Designing a minibinder for an archaeal EF1B domain

The target comes from a Candidatus Naiadarchaeales protein containing the guanine nucleotide exchange domain of translation elongation factor EF1B beta/delta. Its binding site combines strand residues with neighbouring loops.

Target sequence: MGKVVLIYSIKPESQETSLNEVAAQLKKMPYFTNLEIKPFMFGMNQILVTFMIEDKVQATGIETIENGIEKIPGVGSVTQEAMTLL

Starting minibinder, 74 residues: SSKKEKLEAARKDFIKEVVAALKKSGATSEEEIQKIFRRVLSEVMAKYGIPNIADFLNHFTENDYKTVLDLVRQ

Backbone model:
Amino acid sequence: MGKVVLIYSIKPESQETSLNEVAAQLKKMPYFTNLEIKPFMFGMNQILVTFMIEDKVQATGIETIENGIEKIPGVGSVTQEAMTLL
Amino acid sequence: SSKKEKLEAARKDFIKEVVAALKKSGATSEEEIQKIFRRVLSEVMAKYGIPNIADFLNHFTENDYKTVLDLVRQ
Repeated sequence: MGKVVLIYSIKPESQETSLNEVAAQLKKMPYFTNLEIKPFMFGMNQILVTFMIEDKVQATGIETIENGIEKIPGVGSVTQEAMTLL
Repeated sequence: SSKKEKLEAARKDFIKEVVAALKKSGATSEEEIQKIFRRVLSEVMAKYGIPNIADFLNHFTENDYKTVLDLVRQ
């Protein structure tokens, strides 16, 4: 029954960071569902990325997701925006 | 000064500098306004030695952003 939907906000490290390239790496990650590149603030964009994991592996799944995102070149910050049990 | 104090000082300076730049330019198009945002972001980050734009932007609230936009649209 239990699935967990996780939404992260990803902001670039610099104005020169290619969010299209970051998005390409995110799409390769385990548990990836969807993403959107959208305006954030002061002419900068962010990525809102959604992952879905089985509740029974929630702790391991979250660790895998967060560590994987942090390894992508050009990622400046990763913020969990939502965690929703289905 | 601490990283938090540096980011706060930079935030205040950015709001002041971007409002001044927008008023001086008379920019009304979204493209021109966005160019000014990006330029002042770079200048303030360099001035305060801030290497990661995400750290800087995370220090702003939606109220800060709205305030700047409201001042542009007076």

On the target, the site spans a largely polar stretch from Lys11 to Gln15, a hydrophobic segment from Phe40 to Met44, and strand residues Gly76, Ser77 and Thr79. All structures and binding effects described here are predicted by computation, and none is measured experimentally. Each design is made from, and compared with, the best one so far, called the parent. Substitutions are always in the binder.

What does Ile53Ser/Asn58Thr do to the starting design? It produces a large predicted loss. In helix 3, Ile53 lies against target Glu13, Ser14, Gln15 and Met44; serine keeps the backbone hydrogen bond to Glu13 and adds another, but gives up the packing. Thr58 loses asparagine's hydrogen bonds to target Lys11 and Ser77. Either substitution could be responsible, and neither is kept.

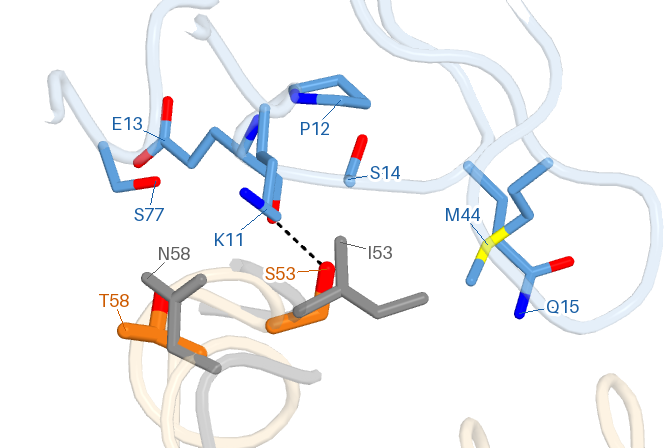
Ile53Ser/Asn58Thr near target Lys11, Glu13, Met44 and Ser77, with old side chains gray, new ones orange and target residues blue. Only one of the repeated predictions is pictured each time, with dashes for its possible hydrogen bonds; a bond that most other predictions lack is treated as absent in the text.

How does Gln34Asn/Ile53Leu/Asn58Asp/Tyr65Glu fare? The modelled interface improves, and this design becomes the parent. Asp58 keeps the hydrogen bond to target Ser77, while its negative charge adds a salt bridge with target Lys11. Glu65, in helix 4, still rests on target Met41 and Phe42 and now hydrogen bonds to the latter's backbone. Leu53 preserves most of isoleucine's contacts, and Asn34 touches target Gly43 instead of hydrogen bonding to it. The new polar pairings plausibly help, though no substitution is isolated.

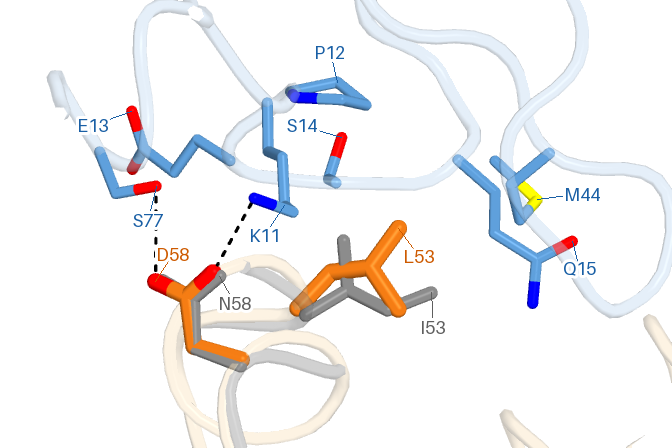
Ile53Leu and Asn58Asp with target Lys11, Gln15, Met44 and Ser77.

What follows from Asn34Gln/Ala54Ser? The pair is predicted to be strongly deleterious. Gln34 still touches target Gly43. Ser54, in helix 3, gains hydrogen bonds to target Gly76 and Ser77, but binder Asn52 loses its own bond to Gly76, and Asp58 stops packing against target Lys11. The added hydroxyl may disturb its neighbours more than it contributes.

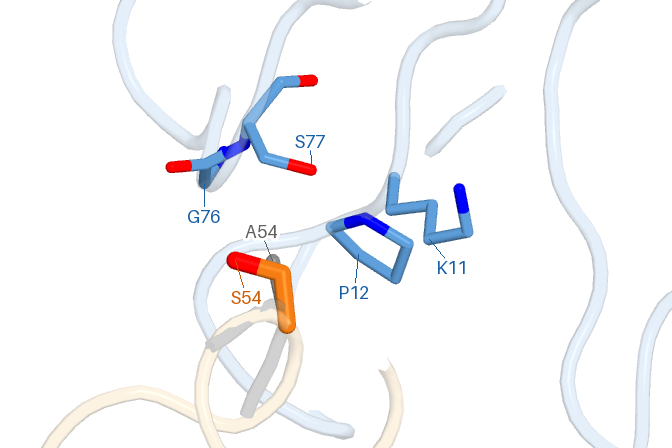
Ala54Ser beside target Lys11, Pro12, Gly76 and Ser77.

Where does Phe37Leu/Leu41Met/Asn52Gly/Leu57Ser leave the binder? It underperforms the parent in silico by a wide margin. Leu57 spans target Phe40 and Met44, whereas the small, polar serine reaches only Phe40. Gly52, in the loop before helix 3, loses the hydrogen bond to target Gly76. Binder residue 41 shifts from target Met44 to Gln15, while Leu37 stays on target Phe42. Poorer cover of the hydrophobic segment is one likely cost.

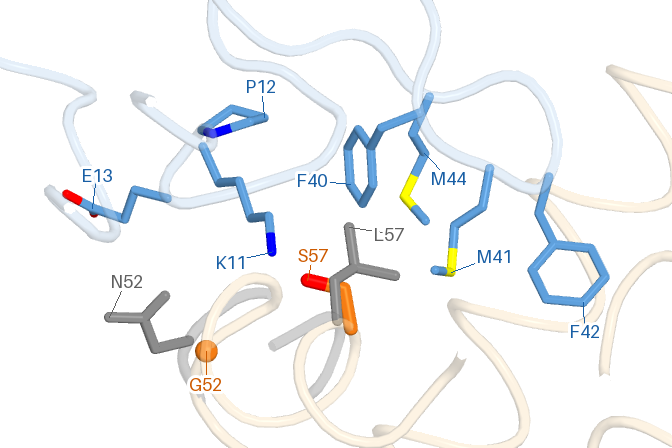
Leu57Ser and Asn52Gly with target Glu13, Phe40 and Met44.

What is the effect of Phe14Tyr/Phe37Met/Ser42Trp/Phe60Trp? The modelled interface deteriorates sharply. Binder positions 14, 37 and 60 all still meet target Phe42. In helix 2, Trp42 spreads over target Glu13, Ser14, Gln15 and Met44 but loses serine's hydrogen bond to Gln15, and binder Arg38 lets go of that glutamine too. Broader packing apparently cannot replace these polar contacts.

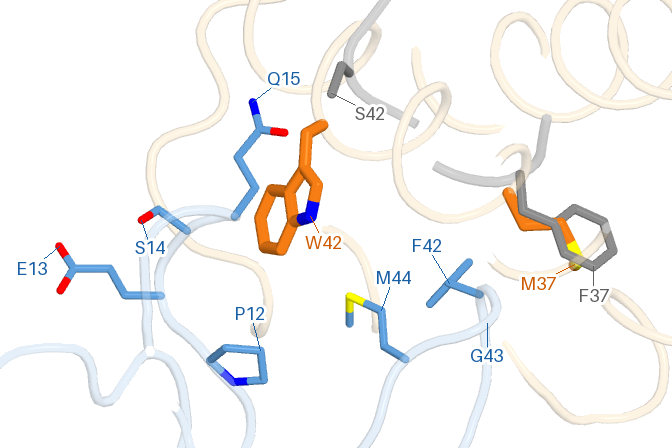
Ser42Trp and Phe37Met with target Glu13, Gln15, Phe42 and Met44.

How does Phe14Tyr/Phe37Tyr/Ser42Asn/Leu53Tyr compare with the parent? The predicted loss is large. Tyr14 and Tyr37 remain on target Phe42, and Asn42 still bonds to target Gln15. Tyr53 touches more residues than leucine, yet the backbone hydrogen bonds from binder positions 53 and 54 to target Glu13 and Pro12 disappear. The bulky ring may push the two main chains out of alignment.

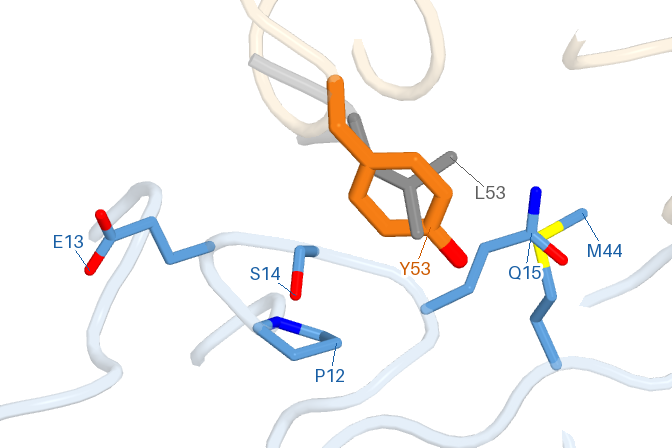
Leu53Tyr with target Pro12, Glu13, Ser14, Gln15 and Met44.

What happens with Leu57Ala/Phe60Met? It is predicted to be neutral, so the parent stays. Ala57 still reaches target Phe40 and Met44 and also meets Lys11. Met60, in the loop after helix 3, keeps target Phe42 while releasing target Met41. Both positions seem to tolerate another nonpolar side chain.

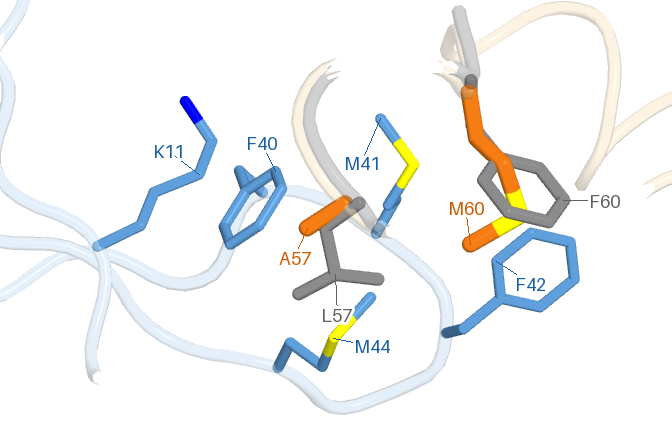
Leu57Ala/Phe60Met with target Phe40, Met41, Phe42 and Met44.

What does Pro51Tyr/Ala54Phe bring? A large predicted loss results. Pro51 only grazes target Glu13, and tyrosine finds no lasting partner. Phe54 touches target Lys11 and Ser77 but loses Gly76 and the backbone hydrogen bond with Pro12. This suggests too little room for a ring, although removing the proline may also alter the binder's loop.

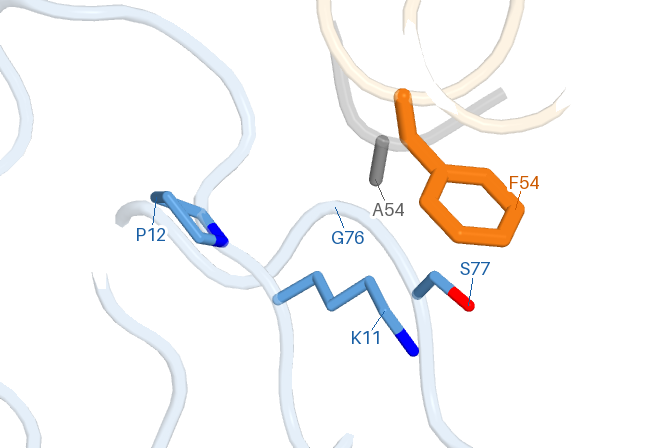
Ala54Phe beside target Lys11, Pro12, Gly76 and Ser77.

How does the interface respond to Lys6Ile/Leu41Met? There is no appreciable predicted gain or loss, and the parent is retained. Position 6, in helix 1, has no stable contact with the target either way. At binder position 41, methionine lies against target Met44 as leucine does, a reasonable exchange between similarly sized hydrophobic residues.

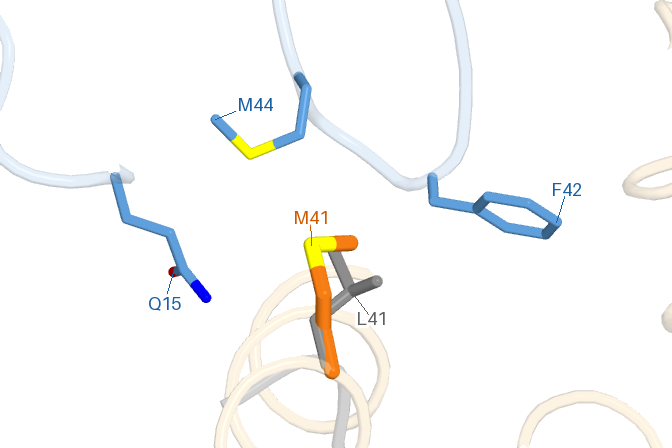
Leu41Met with target Gln15, Phe42 and Met44.

What comes of Asn52Ile/Asp58Ala/Phe60Tyr/Asp64Glu? This design greatly underperforms in silico. Alanine cannot supply the salt bridge to target Lys11 or the hydrogen bond to target Ser77. Ile52 trades a hydrogen bond with target Gly76 for contact with Glu13, and neither Tyr60 nor Glu64 holds target Phe42. Removing the polar anchors probably accounts for part of the decline.

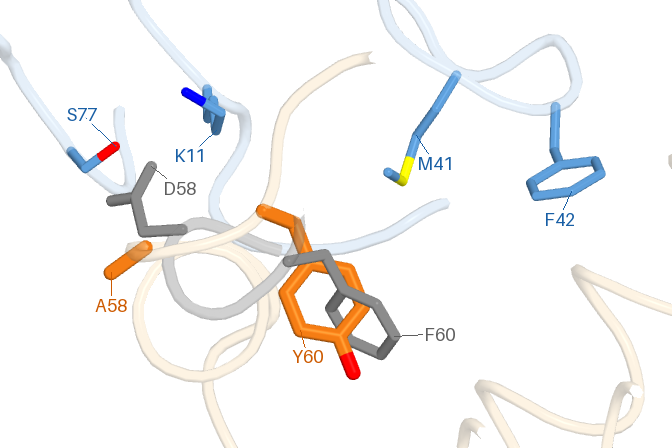
Phe60Tyr and Asp58Ala with target Lys11, Met41, Phe42 and Ser77.

How does Asn34Tyr/Arg38Val, in helix 2, perform? It is predicted to be highly deleterious. Tyr34 still touches target Gly43. Val38 keeps the contacts with target Gln15 but lacks arginine's long, polar side chain, and the hydrogen bond to the target Gly43 backbone goes. Binder Leu41 and Leu53 also leave target Met44. Arginine may help by bridging the polar stretch and the hydrophobic segment.

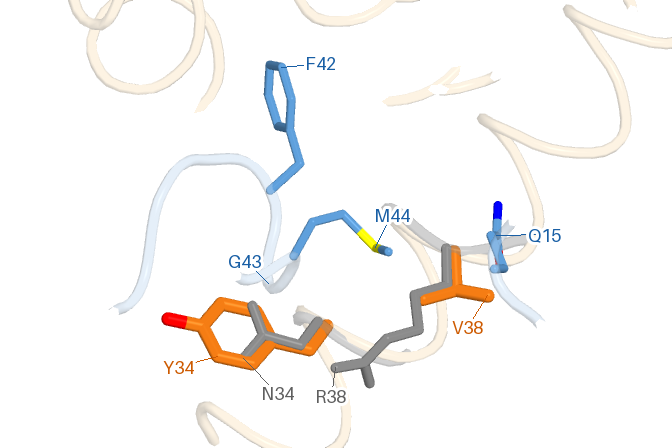
Asn34Tyr/Arg38Val with target Gln15, Phe42, Gly43 and Met44.

What is the outcome of Phe14Met/Phe37Ile/Arg38Met/Ala54Asn? The modelled interface deteriorates severely. The binder cannot be placed reliably, so the new contacts are unknown. Judging from the parent, the design removes aromatic partners of target Phe42, gives up the bridging arginine and may crowd target Pro12 and Gly76.

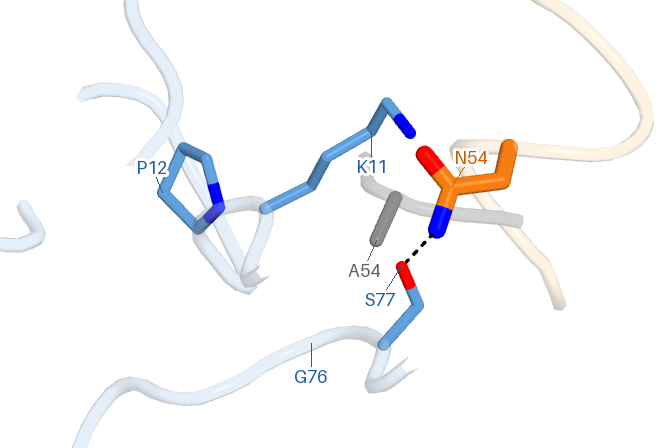
Ala54Asn with target Lys11, Pro12, Gly76 and Ser77.

Where does Asn34Thr/Ser42Tyr/Asp58Tyr/Glu65Asn lead? It gives a large predicted loss. The binder's position is too uncertain for contacts to explain the result. In the parent, Ser42 and Asp58 make polar contacts with target Gln15, Lys11 and Ser77, which bulky, uncharged tyrosines may be unable to reproduce.

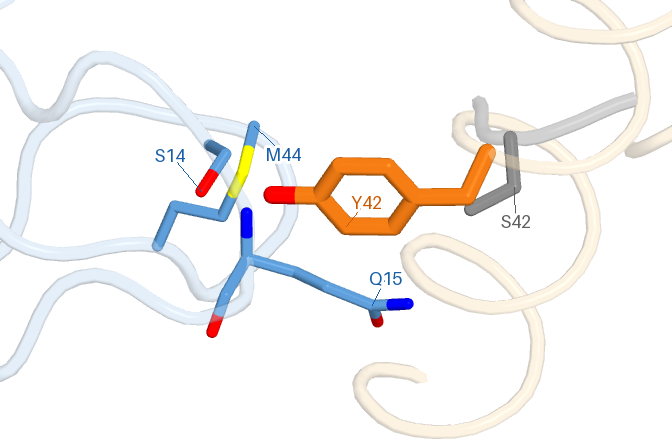
Ser42Tyr with target Ser14, Gln15 and Met44.

What does Ala54Gly/Phe60Leu do? The pair is predicted to be beneficial and is carried forward in a new parent. Gly54 gives up alanine's packing against target Lys11, Gly76 and Ser77 but keeps the backbone hydrogen bond with Pro12. Leu60 retains target Phe42 and releases target Met41. Meanwhile binder Asn52, Leu57 and Asp64 gain packing against target Gly76, Lys11 and Phe42, respectively. Glycine may let helix 3 settle closer, although leucine's contribution cannot be separated.

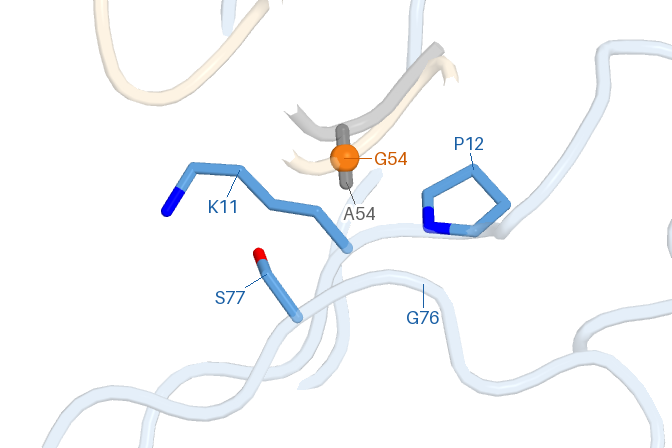
Ala54Gly beside target Lys11, Pro12, Gly76 and Ser77.

How does Asn34Leu/Phe37Ala/Arg38Glu/Gly54Arg compare with this parent? It underperforms heavily in silico. No dependable arrangement of the complex emerges, so any explanation is tentative. Ala37 removes a ring from beside target Phe42, Glu38 reverses the charge next to target Gln15 and Gly43, and Arg54 puts a long side chain where the backbones meet.

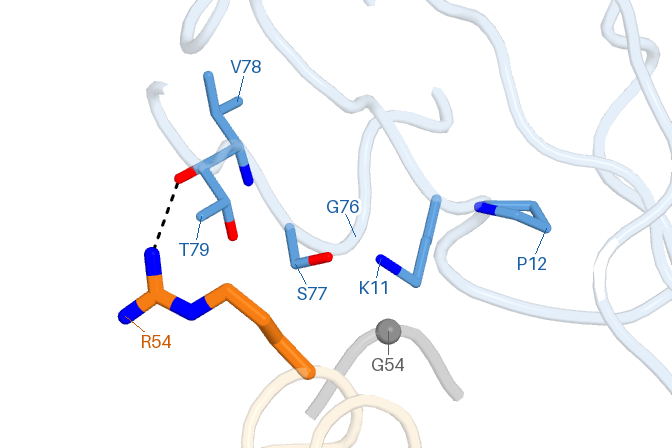
Gly54Arg with target Lys11, Pro12, Gly76, Ser77 and Thr79.

What results from Asn34Tyr/Leu53Met/Thr61Val/Glu65Val? The modelled interface deteriorates, though less steeply than in the preceding design. Met53 keeps the backbone bond to target Glu13 and adds packing against Pro12 and Met44. Tyr34 and Val61 gain contact with target Phe42 and Phe40, respectively. Val65, however, loses glutamate's packing against target Met41 and Phe42 and its bond to the Phe42 backbone, which may outweigh the additions.

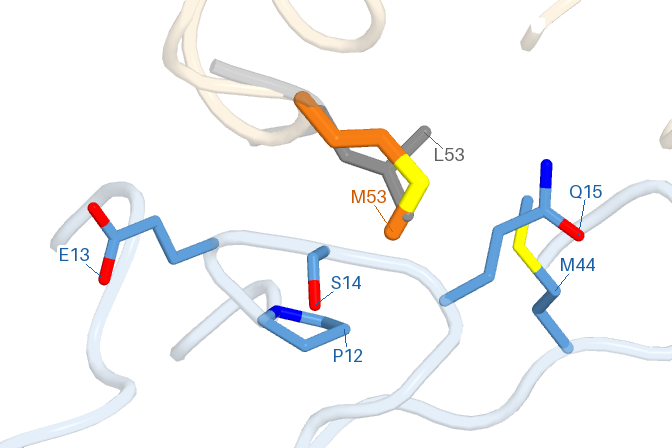
Leu53Met with target Pro12, Glu13, Ser14, Gln15 and Met44.

The best design overall carries Gln34Asn/Ile53Leu/Ala54Gly/Asn58Asp/Phe60Leu/Tyr65Glu. It outperforms the starting design in silico, and its interface is predicted with confidence.

Final sequence: SSKKEKLEAARKDFIKEVVAALKKSGATSEEEINKIFRRVLSEVMAKYGIPNLGDFLDHLTENDEKTVLDLVRQ

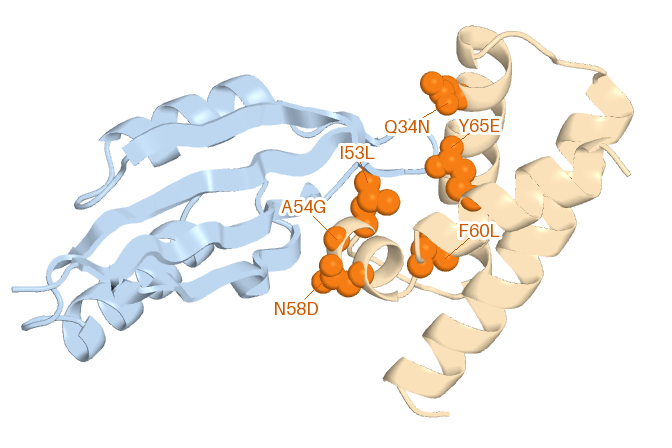
The final complex, with the target pale blue, the binder pale orange and side chains that differ from the start as orange spheres.

For this target, the predictions favor a close fit of helix 3, with binder positions 53 and 54 hydrogen bonded backbone to backbone with target Glu13 and Pro12. Leucine or isoleucine suits position 53, and glycine or alanine suits 54. Every design with a larger residue at 54 shows a large predicted loss, though always alongside other substitutions.

They also favor nonpolar cover for the hydrophobic segment: binder Phe14, Phe37 and Leu60 around target Phe42, leucine or methionine at 41 against target Met44, and leucine or alanine at 57 against target Phe40 and Met44. Around this core, the preferred polar contacts join Asp58 to target Lys11 and Ser77, Arg38 to target Gln15 and Gly43, Ser42 to target Gln15, Asn52 to target Gly76, and Glu65 to the target Phe42 backbone. With the caution that all substitutions come in groups, the predictions argue against aromatic residues at binder positions 42, 53 and 54, serine at 53 or 57, and trading the polar anchors for extra packing.